The starting design was a nanobody (VHH) modelled against a DUF1822 family protein from Cyanophyceae, with its CDR2 and CDR3 loops resting on the target's strands and neighbouring loops.

Target sequence: MILVVAFTPENDKEMNMLVEVRPTSGQIYLPPNLQLMALDEEGAVLMEAQTRSSNNFIQLQFSGFPGECFTVKVALGNISVSENFVI

Starting nanobody: QVQLVESGGGSVQAGGSLRLSCAASGKTLSNYAFGWFRQAPGKEREGVAALRGNGGPIYYADSVKGRFTVSLDNAKNTVYLQMNSLKPEDTALYYCAAARPRLSARLDVSVVDYWGQGTQVTVSA

Predicted starting complex, target first:
């Protein structure tokens, strides 16, 4: 699986974050029950999405101010990976 | 699309309490932030309180901290504003608001995506 995190201007003050999970090259679909979460600085869930049976990708989109922190968590079954970001 | 309908406004004496309700409808409400704004005659609309649909920090304006409590009932898709120890300066038209997800707990007027119709709160001395 491939994790993509993109930052673009939302307006004069905020940045838009696009967080997306894609299949590895050569695969069409993500596995079912894949969880994608964005967490705030306190560890509370900001957004989440979960794959069903035929997802080509899943994504989250949210905004924040420069200097704010968030965490991306990707989980499948008993395996999870987390990555921390600063805007 | 999100729709918001406020209720619970009215008149009370200073020191009294009111609870405002905002019934929300739409898809994926847990991924929205909700808040209350107010506008007194001749003044700009100001943020009062805000929270996210799926949890996290809660915002209160300094002028209402300790007196107002915002909450969400996920089962009813209803946002509440419990207003205690009301003062005449709390007199305003109160609006429910919804915004797309933000890291910040505070909602600014400029980022609100959906507004309710407003409900009047009047506090007499």
């Amino acid at each position: 699986m491939i994790l993509v995190v993109a930052f673009t201007p939302e307006n004069d003050k905020e940045m838009n974050m696009l967080v997306e999970v894609r299949p590895t090259s050569g695969q069409i679909y993500l596995p079912p029950n894949l969880q994608l979460m964005a967490l705030d600085e306190e560890g509370a869930v900001l957004m989440e999405a979960q794959t069903r049976s035929s997802n080509n990708f899943i994504q989250l989109q949210f905004s924040g101010f420069p200097g704010e922190c968030f965490t991306v968590k990707v989980a499948l079954g008993n395996i999870s990976v987390s990555e921390n970001f600063v805007i | 699309q999100v729709q918001l309908v406020e209720s619970g406004g009215g008149s009370v004496q200073a020191g009294g309490s009111l609870r405002l309700s905002c019934a929300a409808s739409g898809k994926t409400l847990s991924n929205y932030a909700f808040g209350w704004f107010r506008q007194a005659p001749g003044k700009e609309r100001e943020g009062v309180a805000a929270l996210r649909g799926n949890g996290g920090p809660i915002y209160y304006a300094d002028s209402v901290k300790g007196r107002f409590t915002v909450s969400l009932d996920n089962a009813k898709n209803t946002v509440y504003l419990q207003m205690n120890s009301l003062k005449p300066e709390d007199t305003a038209l109160y609006y429910c608001a919804a915004a797309r997800p933000r890291l910040s707990a505070r909602l600014d007027v400029s980022v609100v995506d959906y507004w309710g119709q407003g409900t009047q709160v009047t506090v007499s001395a």

Residues are numbered sequentially along each chain, without an antibody scheme. In CDR2, Arg52 formed a salt bridge with target Asp40, and Asn54 hydrogen-bonded to the target backbone. In CDR3, Pro101 and Leu103 made backbone hydrogen bonds with target Ser63, Arg102 paired with target Glu14, and Ser104 lay against target Phe65. All structures and effects on binding were computed rather than measured.

## Variant 1: Arg102His+Leu103Glu

Two CDR3 residues changed together. Arg102 had engaged target Glu14 and Ser63, while Leu103 had nestled among target Asp40, Leu46, Phe62, Gly64, Glu68 and Phe70. The pair was predicted to weaken binding, and no reliable pose emerged. Losing a salt bridge or burying a charge could each have been responsible.

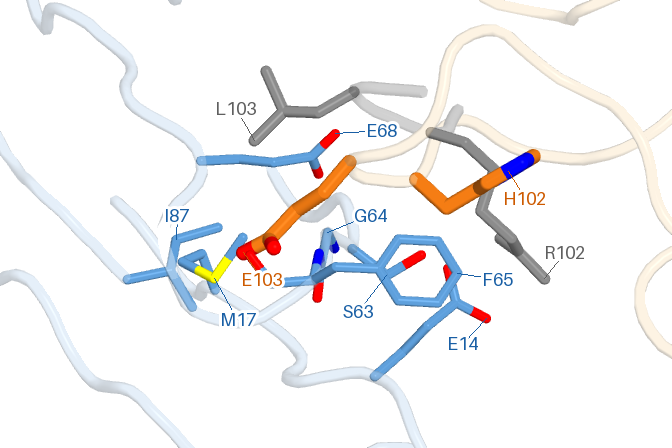
Arg102His+Leu103Glu is overlaid on the earlier pose near target Glu14, Ser63 and Glu68, with old side chains gray, new ones orange and target residues blue. In every panel, a dashed line is a polar contact in that particular model; the text goes by what most predictions agree on, which may be fewer bonds.

## Variant 2: Gly56Asn+Arg102Tyr

Asparagine replaced Gly56, which had grazed target Asp40, and tyrosine replaced Arg102, the partner of target Glu14. Expected affinity was essentially unchanged. Asn56 found no stable contact, but Tyr102 hydrogen-bonded to target Glu14 and leaned on target Ser63 and Phe65, perhaps compensating for the salt bridge.

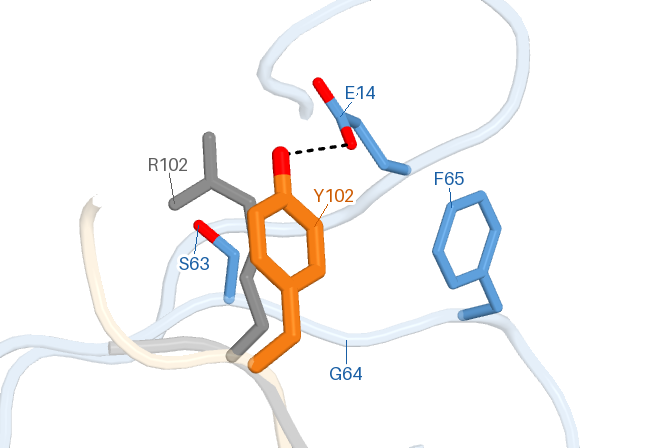
Arg102Tyr is shown with target Glu14, Ser63 and Phe65.

## Variant 3: Leu103Glu

Glutamate alone now replaced the leucine that touched target Leu46, Phe62 and Phe70. This was expected to reduce affinity. The complex could not be modelled with confidence, plausibly because a carboxylate suits neither those hydrophobic side chains nor the target's nearby Asp40 and Glu68.

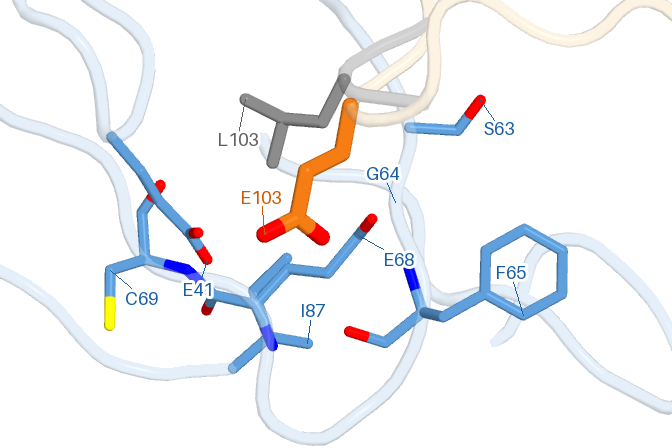
Leu103Glu is overlaid on the earlier pose near target Ser63, Phe65 and Glu68.

## Variant 4: Arg52Phe+Leu103Met

Arg52, which contacted target Asp40 and Leu46, became phenylalanine, while Leu103 became methionine in its largely hydrophobic site. The prediction was weaker binding, with an uncertain pose. Phenylalanine cannot form a salt bridge, and flexible methionine may fit less snugly than branched leucine, but their effects were not separated.

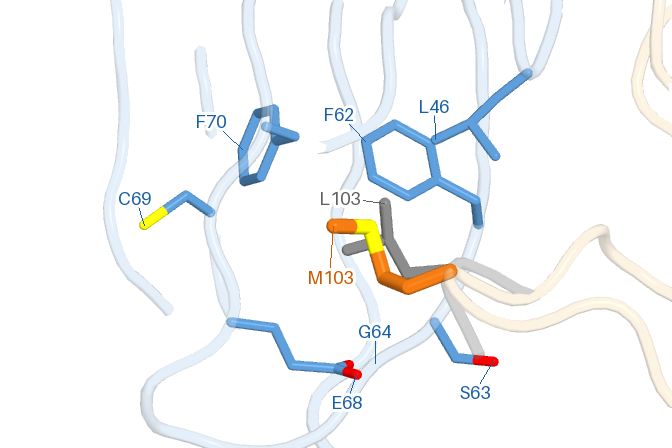
Leu103Met is shown among target Leu46, Phe62 and Phe70.

## Variant 5: Asn31Met+Leu103Gln

CDR1's Asn31 had only brushed target Leu46 and Met47, whereas Leu103 sat against the target's Phe62 and Phe70. Replacing them with methionine and glutamine was predicted to weaken binding. No dependable contacts could be read, though a polar amide seems a poor match for those aromatic rings.

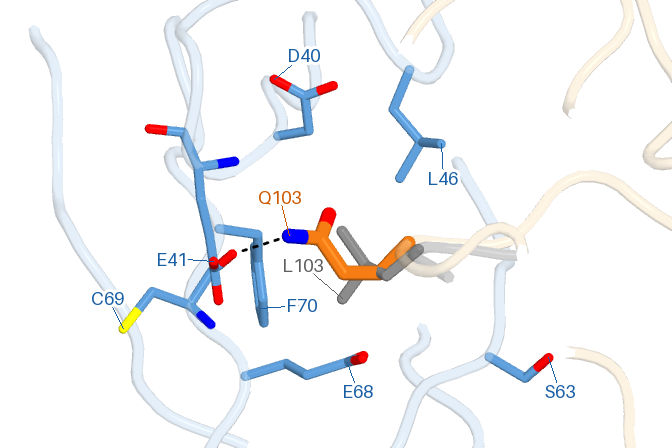
Leu103Gln is shown with target Asp40, Leu46 and Phe70.

## Variant 6: Asn54Tyr+Leu103Trp

Large aromatics replaced Asn54, which bonded to the backbone of target Val45 and Leu46, and Leu103, which also touched target Leu46. Affinity was expected to fall, and the nanobody's placement became unclear. Either ring may have been too bulky for its site.

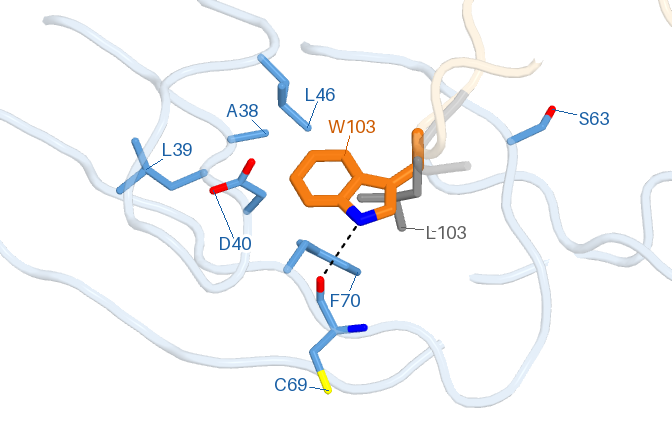
Leu103Trp is shown near target Leu39, Leu46 and Phe70.

## Variant 7: Arg52Asn

A short, neutral asparagine replaced the arginine paired with target Asp40. Predicted binding stayed about level. Asn52 lost the salt bridge but still touched target Leu46, and binder Arg100 gained a hydrogen bond to target Gln61. The bridge therefore appeared dispensable, at least when other contacts could adjust.

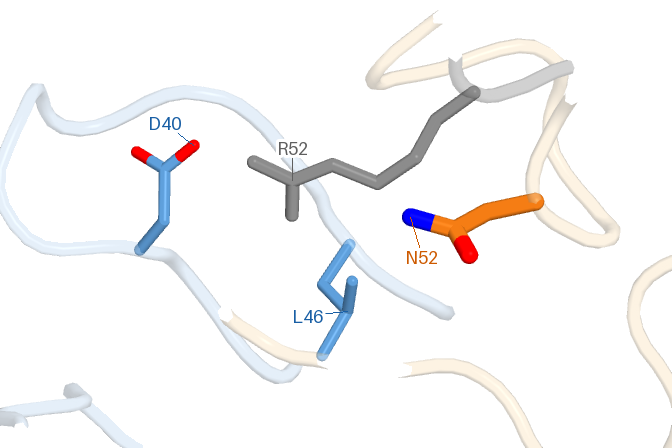
Arg52Asn is shown beside target Asp40 and Leu46.

## Variant 8: Ala33Ile+Ala105Gly

Neither Ala33 in CDR1 nor Ala105 in CDR3 had touched the target consistently. Changing them to isoleucine and glycine was expected to reduce affinity. With no trustworthy pose, contacts offered no explanation, although isoleucine might have crowded the loops or glycine loosened CDR3.

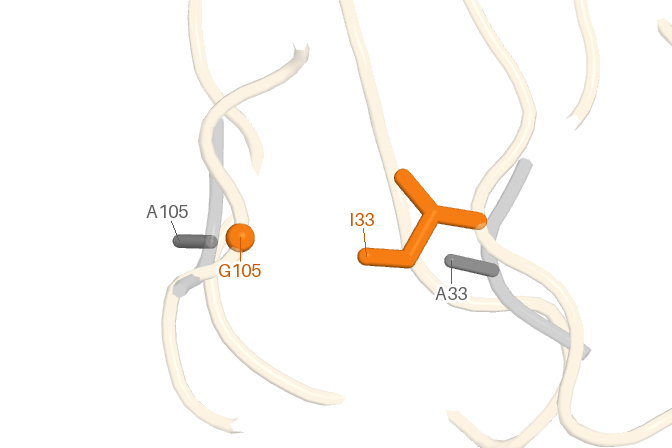
Ala33Ile+Ala105Gly is shown with no target residue close enough to draw.

## Variant 9: Leu103Gln

Glutamine was tried by itself in place of Leu103, between target Leu46, Phe62 and Phe70. It was predicted to weaken binding and left the pose unresolved. Since glutamine is uncharged, this suggested that polarity or altered shape was enough to disturb the site.

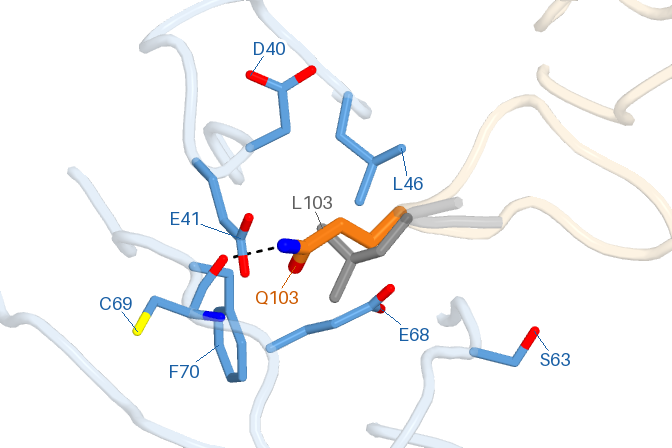
Leu103Gln is shown near target Leu46, Glu68 and Phe70.

## Variant 10: Arg52Tyr+Leu103Lys

Tyrosine and lysine replaced Arg52 and Leu103, both of which contacted target Asp40 and Leu46. Reduced affinity was expected, and no convincing arrangement was found. Despite the acids bordering leucine's site, its hydrophobic centre may have disfavoured lysine, though tyrosine could also have contributed.

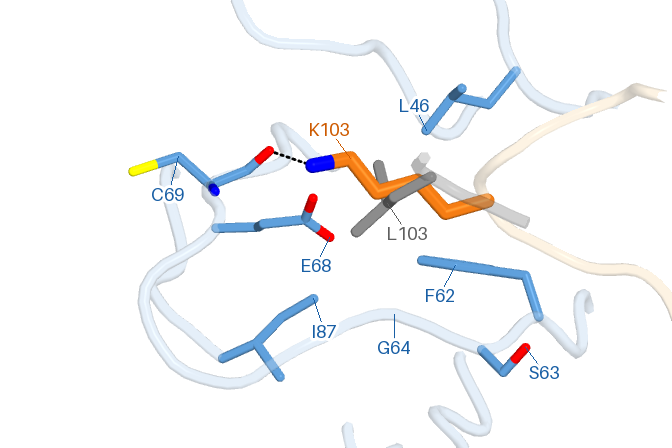
Leu103Lys is shown with target Leu46, Phe62 and Glu68.

## Variant 11: Asn31Ala+Arg102Ile

Asn31, lightly touching target Leu46 and Met47, became alanine, and Arg102, bonded to target Glu14 and Ser63, became isoleucine. Together they were predicted to weaken binding, with no well-defined pose. Unlike arginine or tyrosine, isoleucine has no side-chain donor for target Glu14, a possible cause that was not isolated.

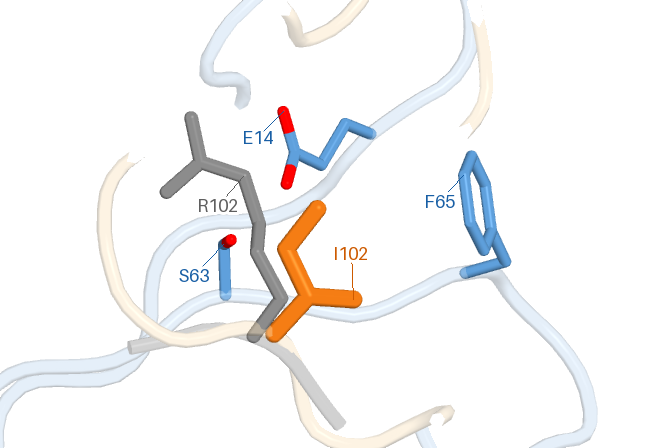
Arg102Ile is shown beside target Glu14, Ser63 and Phe65.

## Variant 12: Thr28Asp+Asn54Ser

Aspartate replaced CDR1's Thr28, which had no lasting target contact, and serine replaced Asn54, which bonded to the backbone of target Val45 and Leu46. The pair was predicted to strengthen binding, and this variant succeeded the starting design as the current lead.

Ser54 made a backbone-to-backbone hydrogen bond with target Leu46 and also bonded to the backbone of target Glu48, while Asp28 found no steady partner. The smaller serine may have let CDR2 settle along the strand, although the gain could not be assigned to either replacement alone.

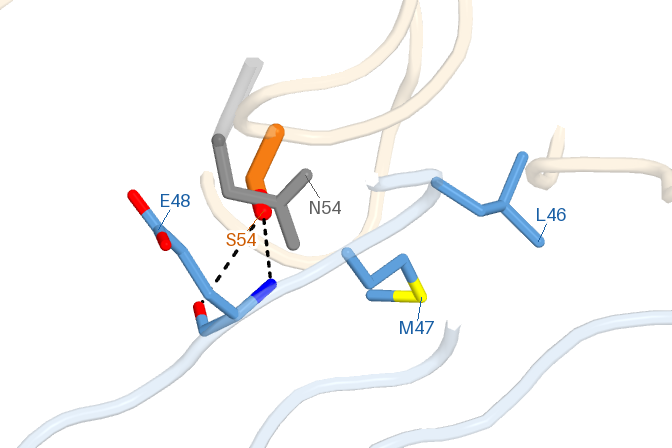
Asn54Ser is shown with target Leu46, Met47 and Glu48, the old binder overlaid on the new pose.

## Variant 13: Ala105Lys

Lysine replaced Ala105, which lacked a regular target partner. Expected affinity hardly moved, so the current lead stayed. Lys105 formed a salt bridge with target Glu42, but the costs of shedding water and ordering a long side chain may have cancelled the attraction.

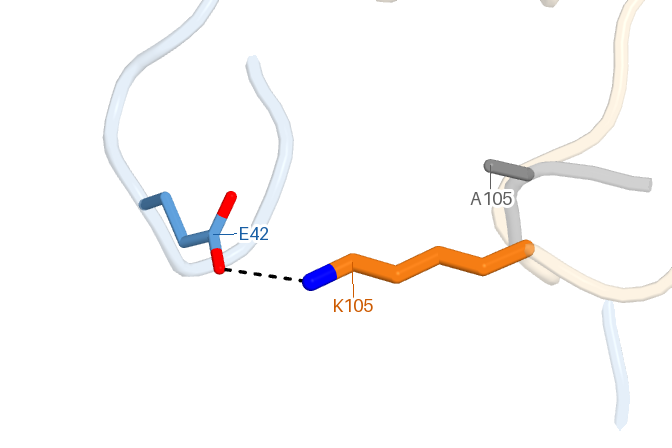
Ala105Lys is shown with target Glu42.

## Variant 14: Pro57Ser

In CDR2, Pro57 had rested against target Ala44. Serine here was predicted to strengthen binding greatly and was carried into the current lead. Ser57 hydrogen-bonded to the backbone of target Val45, and binder Gly55 gained a backbone-to-backbone bond with target Leu46. Removing proline's rigid ring probably helped the loop align with the target strand, while serine supplied hydrogen-bond donors that proline lacks.

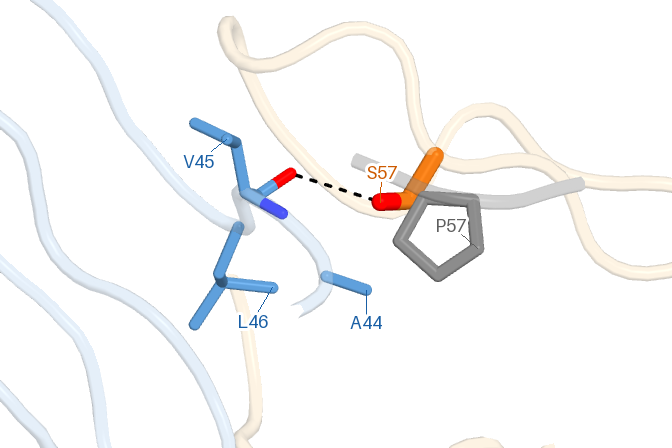
Pro57Ser is shown alongside target Ala44, Val45 and Leu46.

## Variant 15: Ser57Met

The new Ser57, bonded to the backbone of target Val45, was exchanged for methionine. This was expected to reduce affinity, so serine remained. Met57 touched target Ala44, as proline had, but lost the hydrogen bond. A small polar residue apparently suited this spot better than a hydrophobic one.

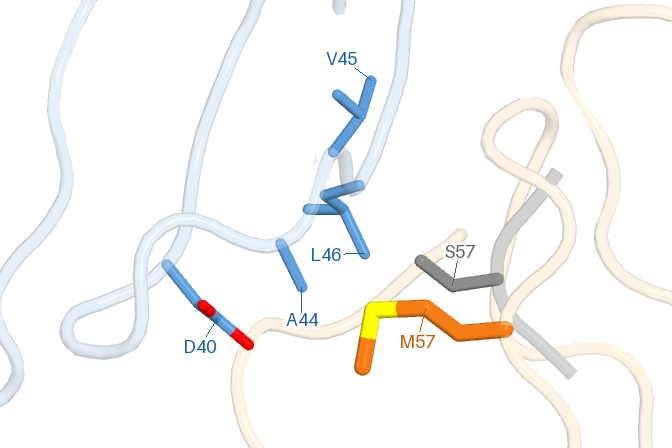
Ser57Met is shown near target Asp40, Ala44 and Val45.

## Variant 16: Ala105Lys+Val111Asp

Opposite charges replaced Ala105 and Val111, two CDR3 residues without persistent target contacts. The combination was expected to enhance affinity and became the current lead.

Lys105 again paired with target Glu42, but Asp111 lay near the like-charged target Glu14, and binder Ser57 lost its bond to target Val45. These contacts did not readily explain the gain. Lysine alone had made little difference in an earlier background, so the benefit might have come from Asp111, from the pairing, or from lysine acting differently once Ser57 was present.

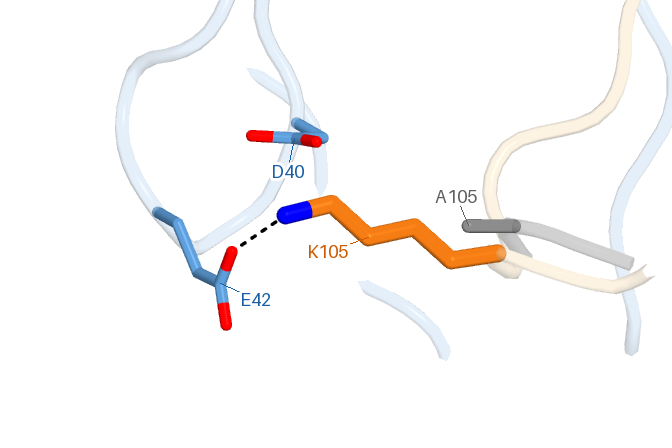
Ala105Lys is shown with target Asp40 and Glu42.

## Variant 17: Gly55Glu+Arg102Tyr

Glutamate replaced Gly55, whose backbone bonded to target Leu46, and tyrosine replaced Arg102, still paired with target Glu14. Binding was predicted to weaken sharply.

Glu55 sat near the target's negatively charged Glu48 and lost the backbone bond, while binder Ser54 lost its contacts with target Leu46, Met47 and Glu48. Tyr102 made the same contacts as in variant 2, where it had seemed tolerated. Charge repulsion or the loss of glycine's flexibility was thus the likelier cause, though Gly55Glu was never tested alone.

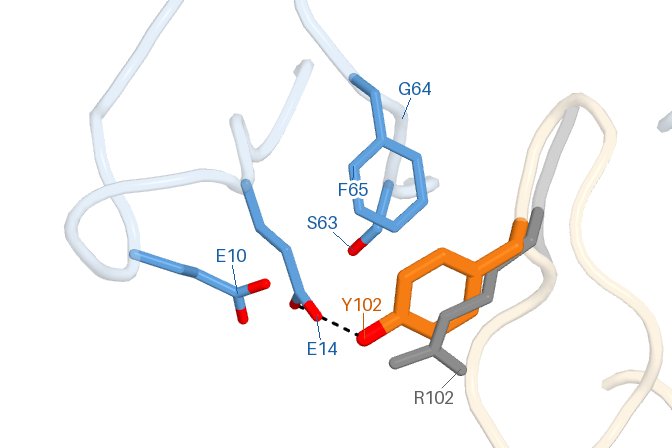
Arg102Tyr is shown among target Glu10, Glu14, Ser63 and Phe65.

## The resulting design

Variant 16 was the best overall. It carried Thr28Asp+Asn54Ser+Pro57Ser+Ala105Lys+Val111Asp, had a confidently modelled interface, and was predicted to bind far more strongly than the starting nanobody.

Final sequence: QVQLVESGGGSVQAGGSLRLSCAASGKDLSNYAFGWFRQAPGKEREGVAALRGSGGSIYYADSVKGRFTVSLDNAKNTVYLQMNSLKPEDTALYYCAAARPRLSKRLDVSDVDYWGQGTQVTVSA

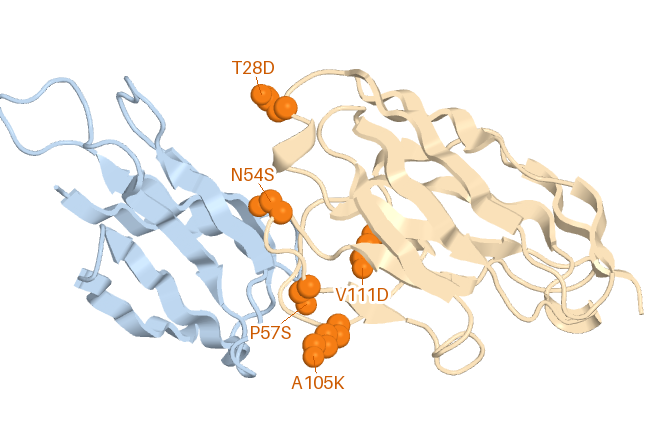
The whole final complex is shown with the target pale blue, the binder pale orange and side chains that differ from the start as orange spheres.

## What the predictions favoured

In CDR3, the predictions favoured leucine at position 103 against target Phe62 and Phe70, with the backbones of binder Pro101 and Leu103 holding target Ser63. Position 102 seemed to need a side chain able to bond with target Glu14, such as arginine or tyrosine. Positive residues complemented the surrounding acids: binder Arg52, Arg100, Lys105 and Arg106 paired with target Asp40, Glu10, Glu42 and Glu14, respectively. Even so, removing the bridge at 52 or adding the one at 105 changed little by itself.

In CDR2, the predictions favoured small residues, Ser54, Gly55 and Ser57, which appeared to let the loop hydrogen-bond along the target backbone around Leu46. They argued against proline or methionine at binder position 57 and glutamate or glutamine at 103. Paired replacements gave more tentative warnings against other substitutes for Leu103, isoleucine at 102, and an acid at 55 facing the target's Glu48.